# Mutations in an antibody Fv modelled against a Microviridae nonstructural protein

The target, a nonstructural protein from Microviridae sp. or possibly one domain of it, has the sequence: MQKSVYAVYDCKAQIFGNPFFALNDGVALRDFSTAATDPASTISQHPVDFSLFKIGMYDDFKGQLMPLEANINLGLASQFTQGELNVS

The starting binder, an antibody Fv, has the sequences: VH: QVQLVQSGAEVKKPGASVKLSCKASGFKFTVGQISWVRQAPGQGLEWMGEIYAYDGYTNYAQKFQGRVTITADTSTSTAYMELSSLRSEDTAVYYCARVKVFFDEDNGFQFFKVLTSWGQGTLVTVSS VL: DIQMTQSPSSLSASVGDKVTITCHASQGDPSYLAWYQQKPGKAPKPLIYAASQQLSGVPSRFSGGGSGADYTLTISSLQPEDFATYYCQQKDEEGWTFGQGTKVEIK

Predicted complex (target, then binder):
């Protein structure tokens, strides 16, 4: 079975975080957007600095990582915040 | 403060269905994630499924696939769980719980998830 | 699916004792490993997330550790309010899995 691999990119530090799995792109994006709208999260405090990327596939039958031809930007955190830093 | 208030106890006969409610407050429900977890008498916790309130996307435990339906009404900030074809083994306390998604730079620069706030539980008794 | 096995299934201890509960996860990411406390008639409460991180408001006597497939919850000095059932929990992309629980009883 092939699993999609994701990571959050900090564009200011120019580094990807630890890779993680999600069931599909939609689940990964929903988790990212949840964190982006949480006032206590680092992502919501700096939403122009963080993007969610799809970075590869993992075949759990063969134990093989398969990088994508290019990383796919799934979205910038600022796209999910309302009014940036607007906490009610 | 996050609160989840569940509907009252139910008594059902085998073969019936039950629909439980979970009214949420204290967080932005439209971007919330709600899980349902049950506990049979004297037994451990068993995850049943979850819903992403943003778009109504659901994910069900394989054991319950085909019998469970989880929905959300964002206008009332309420999640629902319906379990059909009830059997005596479905006698349990049913909890709803809010998933908190953390992003923690000090712990791998990635997401963490935990069931932080739980409802009070709803007893469903299935007896012939 | 992840299979979780806690050890022991129950234990008896006195106030002031150090208690260690272990959890074996057949697979999974330690970033999703959590511990919960449940008292009779109450909903579970989270104690630890990401294997070792305390949730806000959790007393410092509770600590989490471990790596790979084996994780621990330690209560450094048991208090009267700590007699409860403890659950470990792991998550993968398909769902959440709980251990069977460890009941901590007063001796």
């Amino acid at each position: 079975m092939q699993k999609s691999v994701y990571a959050v990119y900090d564009c200011k530090a120019q580094i990807f975080g630890n890779p993680f799995f999600a069931l599909n792109d939609g689940v990964a994006l929903r988790d990212f957007s949840t964190a982006a709208t949480d006032p206590a999260s680092t992502i919501s405090q700096h939403p122009v600095d963080f993007s969610l990327f799809k970075i590869g596939m993992y075949d759990d039958f063969k134990g093989q990582l398969m990088p994508l031809e290019a990383n796919i930007n799934l979205g910038l955190a600022s796209q999910f915040t309302q009014g940036e830093l607007n906490v009610s | 403060q996050v609160q989840l208030v569940q509907s009252g106890a139910e008594v059902k006969k085998p073969g019936a269905s039950v629909k439980l409610s979970c009214k949420a407050s204290g967080f932005k429900f439209t971007v919330g994630q709600i899980s349902w977890v049950r506990q049979a008498p004297g037994q451990g916790l068993e995850w049943m499924g979850e819903i992403y309130a943003y778009d109504g996307y659901t994910n069900y435990a394989q054991k319950f696939q085909g019998r469970v339906t989880i929905t959300a009404d964002t206008s009332t900030s309420t999640a629902y769980m319906e379990l059909s074809s009830l059997r005596s083994e479905d006698t349990a306390v049913y909890y709803c719980a809010r998933v908190k998604v953390f992003f923690d730079e000090d712990n791998g620069f990635q997401f963490f998830k935990v069931l932080t706030s739980w409802g009070q539980g709803t007893l469903v008794t299935v007896s012939s | 699916d992840i299979q979780m096995t806690q050890s022991p299934s129950s234990l008896s201890a006195s106030v002031g004792d150090k208690v260690t509960i272990t959890c074996h996860a057949s697979q999974g990411d330690p970033s999703y490993l959590a511990w919960y406390q449940q008292k009779p008639g109450k909903a579970p409460k989270p104690l630890i997330y990401a294997a070792s991180q305390q949730l806000s408001g959790v007393p410092s006597r509770f600590s989490g550790g471990g790596s790979g497939a084996d994780y621990t919850l330690t209560i450094s000095s048991l208090q009267p309010e700590d007699f409860a059932t403890y659950y470990c929990q792991q998550k993968d992309e398909e769902g959440w899995t709980f251990g069977q629980g460890t009941k901590v009883e007063i001796k």

The site takes in a helical stretch of the target around V27 to T37, neighbouring strand residues such as K3, V8 and F20, and loop residues such as N18 and L85. Numbering runs sequentially along each chain rather than following an antibody convention. Every structure and binding effect described here is inferred by computation, and none has been observed experimentally.

Each design is built on the best one so far, the incumbent, and compared with it. The first incumbent is the starting Fv, which cannot be placed on the target with confidence.

## Heavy-chain Y52->V and K113->T

The form carrying heavy-chain Y52->V and K113->T is predicted to grip the target less tightly. The mutations remove an aromatic ring from CDR-H2 and a positive charge from CDR-H3. Neither design has a reliable placement, so contacts cannot explain the decline, and both mutations are dropped.

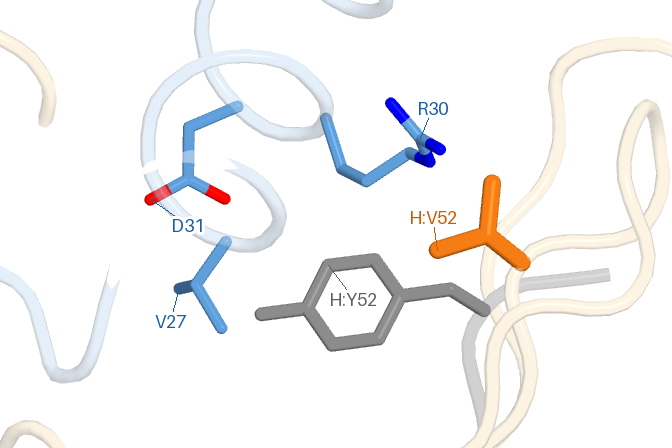
Heavy-chain Y52->V with target V27, R30 and D31, showing the old side chain in gray, the new one in orange and target residues in blue. Only one of the repeated predictions is pictured each time, with dashes for its possible hydrogen bonds; the text follows the consensus of the predictions, so the two can differ.

## Heavy-chain F111->Y

Heavy-chain F111->Y leaves the predicted hold on the target far tighter. The Fv now adopts a credible pose, in which this CDR-H3 tyrosine rests against target F20 and D31 and hydrogen bonds to D31. Tyrosine differs from phenylalanine only by a hydroxyl, which plausibly anchors the ring where an aromatic surface meets an acidic side chain. This design becomes the incumbent.

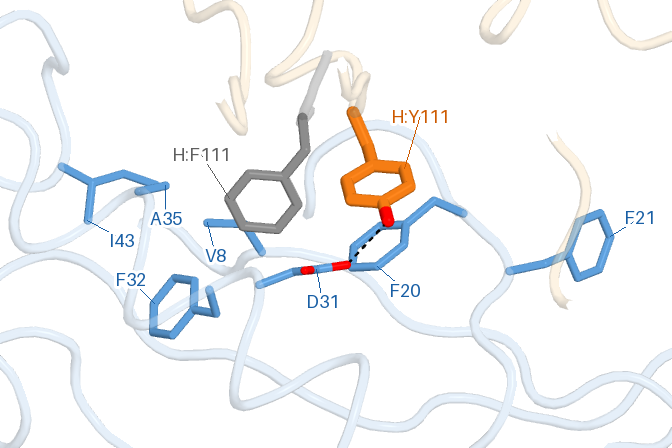
Heavy-chain F111->Y with target residues including F20, F21, D31 and F32.

## Heavy-chain Y54->F and G108->T

When heavy-chain Y54->F and G108->T are introduced, predicted binding declines. In CDR-H2, F54 still touches target L85 but loses the hydrogen bond to its backbone. In CDR-H3, T108 keeps the backbone pairing with target N18 and adds packing against G17 and N18, while heavy-chain F109 loses contact with target V8. Either the missing hydroxyl or a loop less flexible without glycine could be responsible. Neither mutation is kept.

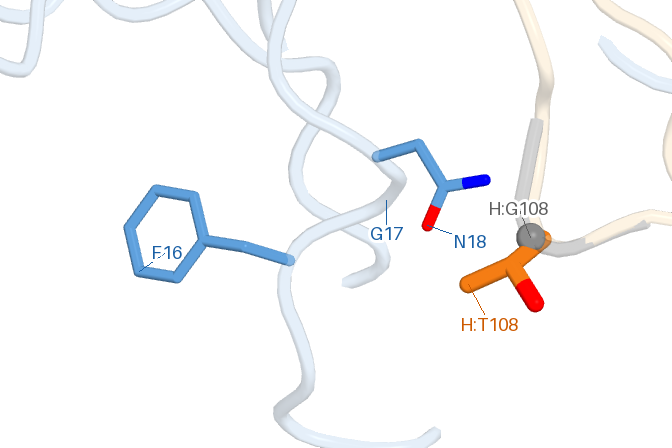
Heavy-chain G108->T with target F16, G17 and N18.

## Heavy-chain Y52->F and Y111->W

Modelling heavy-chain Y52->F with Y111->W suggests much poorer binding. Both tyrosines hydrogen bond to target D31 in the incumbent, and neither replacement does. F52 adds contact with target L85 and W111 with target F32, but heavy-chain E105 comes close to the like-charged target D10. Extra nonpolar contact seems a poor exchange for polar partners around D31, and the pair is discarded.

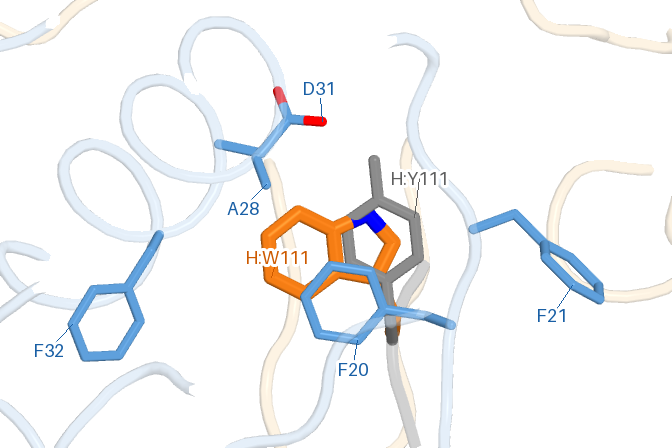
Heavy-chain Y111->W with target F20, F21, A28, D31 and F32.

## Heavy-chain V31->K and F109->L

The modelled interaction benefits from heavy-chain V31->K and F109->L. In CDR-H1, K31 retains the valine's backbone hydrogen bond to target T34 and its contact with T37. In CDR-H3, L109 preserves packing against target V8 and F50 and also reaches G17.

Elsewhere, heavy-chain R98 gains a salt bridge to target D38, and heavy-chain Y52 hydrogen bonds to target S33 and touches L85, although heavy-chain N107 loses a backbone hydrogen bond to target N18. The smaller leucine may let the loop settle better, but the credit cannot be divided. Both mutations enter the new incumbent.

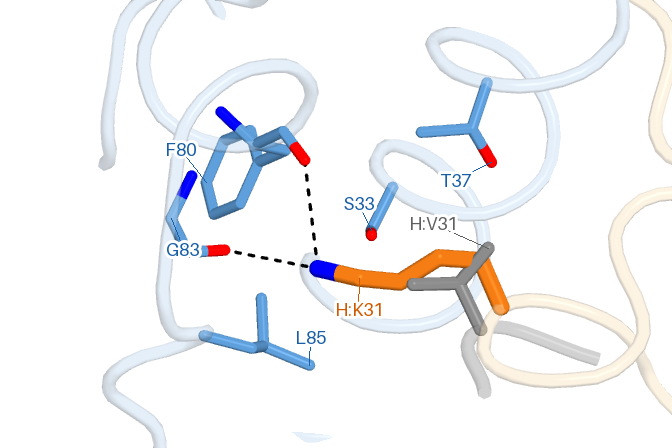
Heavy-chain V31->K with target S33, T37, F80, G83 and L85.

## Heavy-chain Y57->N and K113->V

In this binder, heavy-chain Y57->N with K113->V sharply reduces predicted binding. In CDR-H2, Y57 lies against target V27 and R30, whereas asparagine reaches only R30. K113 forms a salt bridge with target D31, whereas valine makes no lasting contact. The lost nonpolar cover and the lost charge pair may both contribute, and the incumbent stands.

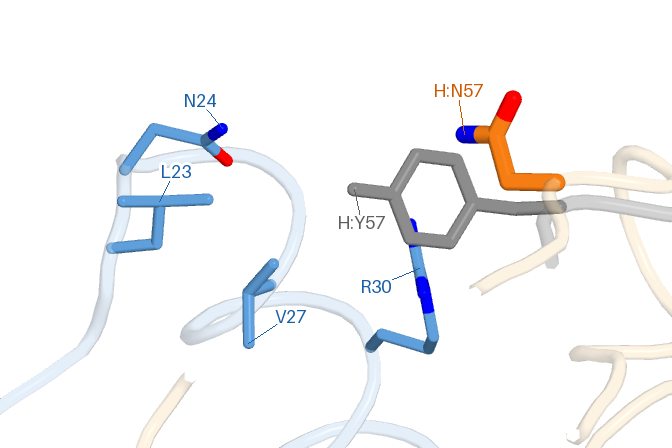
Heavy-chain Y57->N with target L23, N24, V27 and R30.

## Light-chain D29->T

The light-chain D29->T form is expected to grip the target about as tightly as the incumbent, and is not adopted. This CDR-L1 aspartate only grazes target F21, and threonine has no persistent contact. Heavy-chain Y52 and Y54 also lose their packing against target L85, which suggests that those contacts count for little.

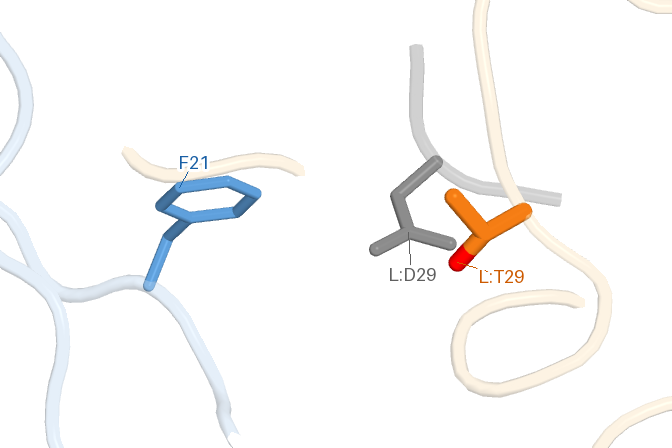
Light-chain D29->T with target F21.

## Heavy-chain D55->Y

Heavy-chain D55->Y leaves the computed hold far looser and is set aside. This CDR-H2 aspartate forms a salt bridge with target R30, while tyrosine can lie against the arginine but cannot balance its charge. Heavy-chain Y52 also switches its hydrogen bond from target S33 to D31. Losing the charge pair is the likeliest cause.

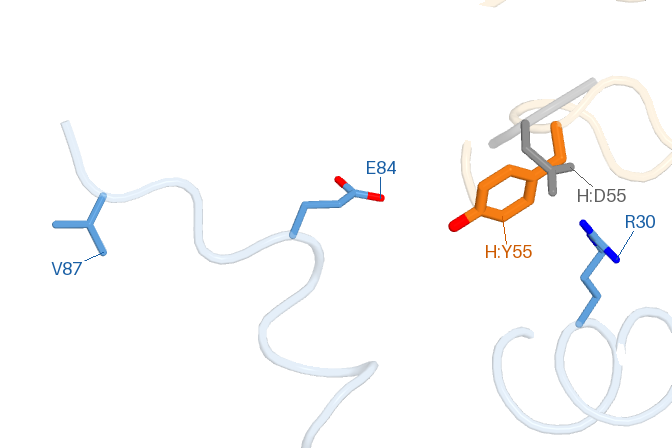
Heavy-chain D55->Y with target R30, E84 and V87.

## Heavy-chain Q33->T and Y57->E

With heavy-chain Q33->T and Y57->E in place, predicted binding declines. In CDR-H1, Q33 hydrogen bonds to target D31 and T34, which the shorter threonine fails to reach. E57 exchanges packing against target V27 and R30 for a salt bridge to R30, and heavy-chain K113 ends up near that same positive arginine. The new salt bridge apparently cannot cover these costs, so neither mutation is retained.

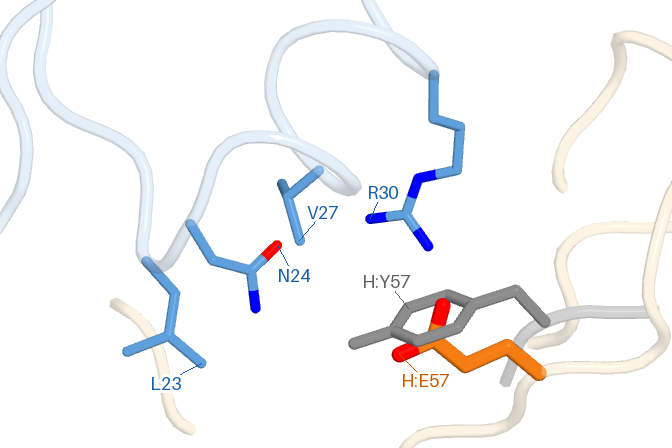
Heavy-chain Y57->E with target L23, N24, V27 and R30.

## Heavy-chain K31->S

Modelling heavy-chain K31->S suggests essentially unchanged binding. Serine keeps the backbone hydrogen bond to target T34 and the contact with T37, and adds a hydrogen bond to T37. Valine, lysine and serine all make the backbone bond, so the side chain probably matters little here. The incumbent keeps K31.

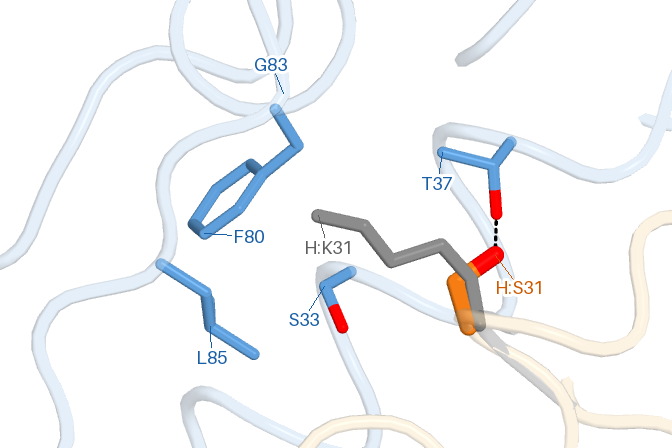
Heavy-chain K31->S with target S33, T37, F80, G83 and L85.

## Light-chain E93->D

The predicted interaction is largely unaffected by light-chain E93->D. This CDR-L3 glutamate touches target K3, F21, A22 and L23 and forms a salt bridge with K3, while the shorter aspartate merely brushes K3 and L23. The contacts do not explain why this loss is tolerated, though exposed salt bridges often contribute little. E93 stays.

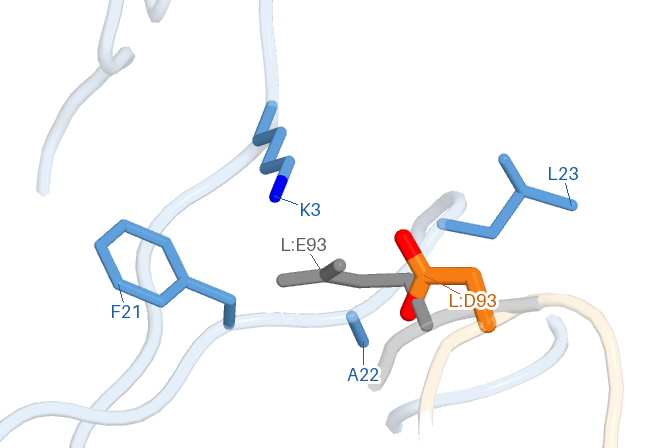
Light-chain E93->D with target K3, F21, A22 and L23.

## Heavy-chain D55->E

Heavy-chain D55->E reduces predicted binding and is not kept. Glutamate preserves the salt bridge to target R30 and adds packing against it, but heavy-chain Y52 again shifts its hydrogen bond from target S33 to D31. The longer side chain may displace CDR-H2. Since the penalty is milder than with tyrosine, both charge and length appear to matter.

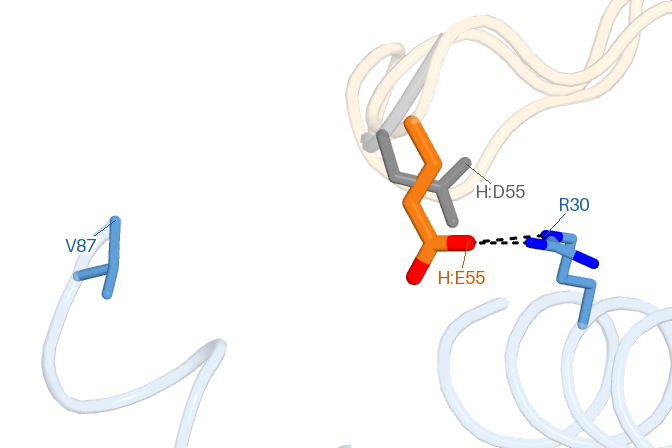
Heavy-chain D55->E with target R30 and V87.

## Heavy-chain Y52->N

The heavy-chain Y52->N form is predicted to grip less tightly and is dropped. Asparagine still touches target R30 but loses the tyrosine's contact with L85 and hydrogen bond to S33. Heavy-chain Y57 also leaves target V27, and a new salt bridge from heavy-chain K28 to target E84 does not rescue the design. The ring may help position its CDR-H2 neighbours.

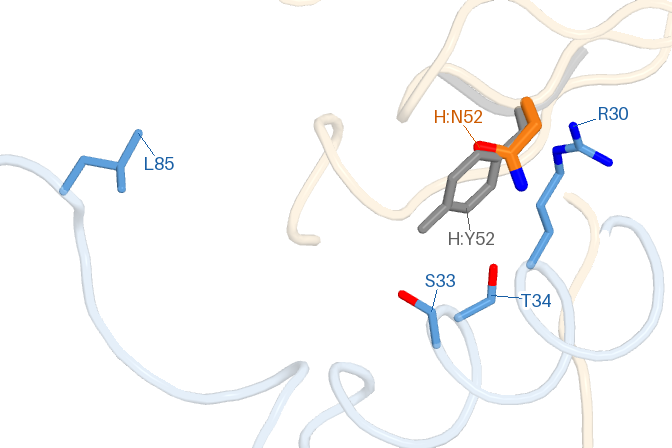
Heavy-chain Y52->N with target R30, S33, T34 and L85.

## Heavy-chain K113->R

Heavy-chain K113->R leaves the modelled hold far looser. Lysine sits against target D31 in a salt bridge, whereas the arginine variant cannot be placed reliably at all. Charge is conserved, so the broader guanidinium group may fit poorly around D31, though there are no contacts to confirm this. K113 remains.

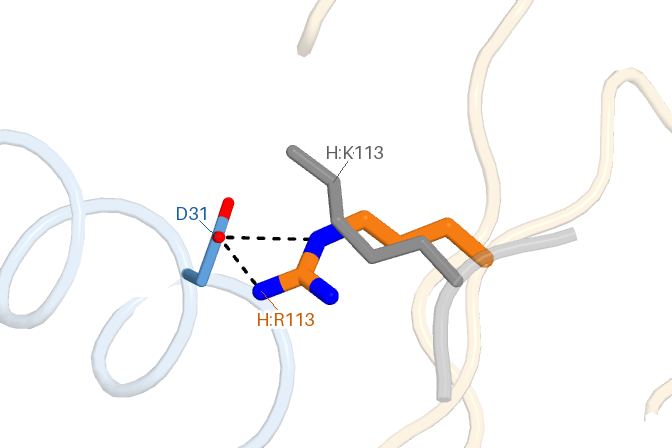
Heavy-chain K113->R with target D31.

## Heavy-chain K31->S and Y57->D

When heavy-chain K31->S and Y57->D are introduced together, predicted binding declines. S31 contacts target T34 and T37 as it did alone, when it was neutral, which points to D57. That aspartate gives up packing against target V27 and R30 for a salt bridge to R30, while heavy-chain D55 loses its own. The two acids seem to compete for the arginine, and the incumbent is unchanged.

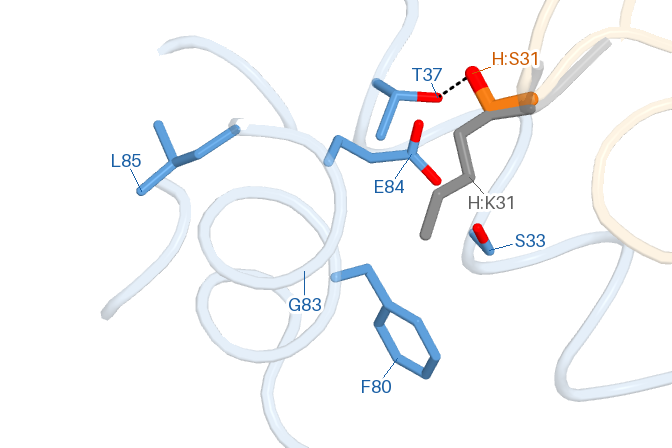
Heavy-chain K31->S with target S33, T37, F80, G83, E84 and L85.

## Heavy-chain Y52->F

Modelling heavy-chain Y52->F alone suggests little change in binding, and Y52 is retained. Phenylalanine keeps the contacts with target R30 and L85 and loses only the hydrogen bond to S33. Set beside the asparagine result, this implies that the ring matters more than the hydroxyl. It also makes heavy-chain Y111->W the likelier cause of the earlier paired loss, although that design had a different background.

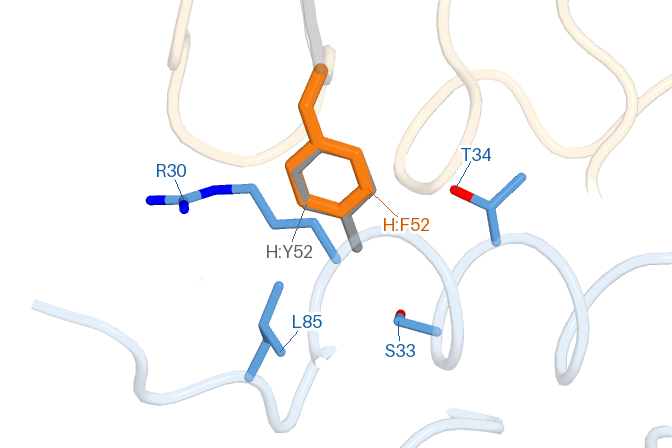
Heavy-chain Y52->F with target R30, S33, T34 and L85.

## Heavy-chain E105->Y

The computed interaction is about the same with heavy-chain E105->Y, which is not carried forward. This CDR-H3 glutamate touches and hydrogen bonds to target T42. Tyrosine still touches T42, hydrogen bonds to target D10 instead and reaches F50, an apparently even exchange.

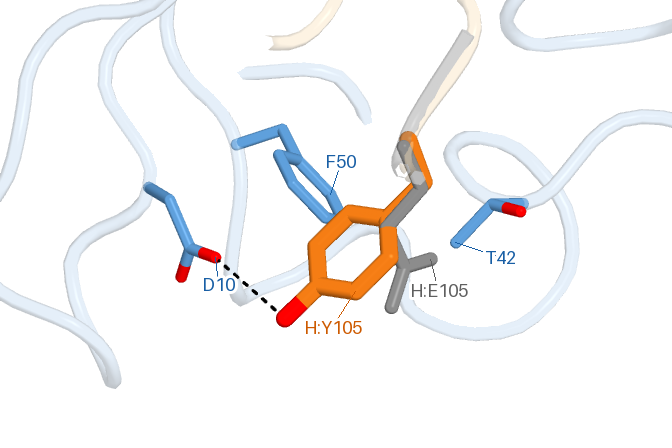
Heavy-chain E105->Y with target D10, T42 and F50.

## The final design and what the predictions favor

The best design overall carries heavy-chain V31->K, F109->L and F111->Y. It is predicted to bind far better than the starting Fv, with moderate confidence in the modelled interface.

Its sequences are: VH: QVQLVQSGAEVKKPGASVKLSCKASGFKFTKGQISWVRQAPGQGLEWMGEIYAYDGYTNYAQKFQGRVTITADTSTSTAYMELSSLRSEDTAVYYCARVKVFFDEDNGLQYFKVLTSWGQGTLVTVSS VL: DIQMTQSPSSLSASVGDKVTITCHASQGDPSYLAWYQQKPGKAPKPLIYAASQQLSGVPSRFSGGGSGADYTLTISSLQPEDFATYYCQQKDEEGWTFGQGTKVEIK

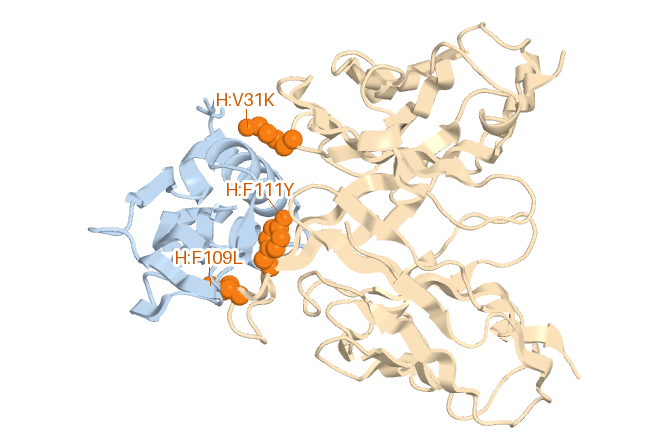
The whole final complex, with the target in pale blue, the binder in pale orange and side chains that differ from the start as orange spheres.

The predictions favor a binder organized around target R30 and D31. At D31 they prefer tyrosine at heavy-chain 111, offering both a hydrogen bond and a ring against target F20, and lysine at heavy-chain 113. At R30 they prefer a short acid at heavy-chain 55 and an aromatic ring at heavy-chain 52. Tyrosine also seems suited to heavy-chain 57, where it covers target V27, though it was replaced only in paired mutations.

Heavy-chain F103 and L109 supply nonpolar contact around target V8, heavy-chain R98 and K100 pair with target D38, and heavy-chain Q33 hydrogen bonds to target D31 and T34, but none of these was tested singly. Heavy-chain 31 and 105 and light-chain 29 and 93 tolerate the single substitutions tried.

The changes to avoid are arginine at heavy-chain 113, a longer or uncharged residue at 55, a small residue at 52 and, less certainly, tryptophan at 111 or an acid at 57. Around target R30 and D31, the predictions favor side chains matched in length and shape as well as in charge.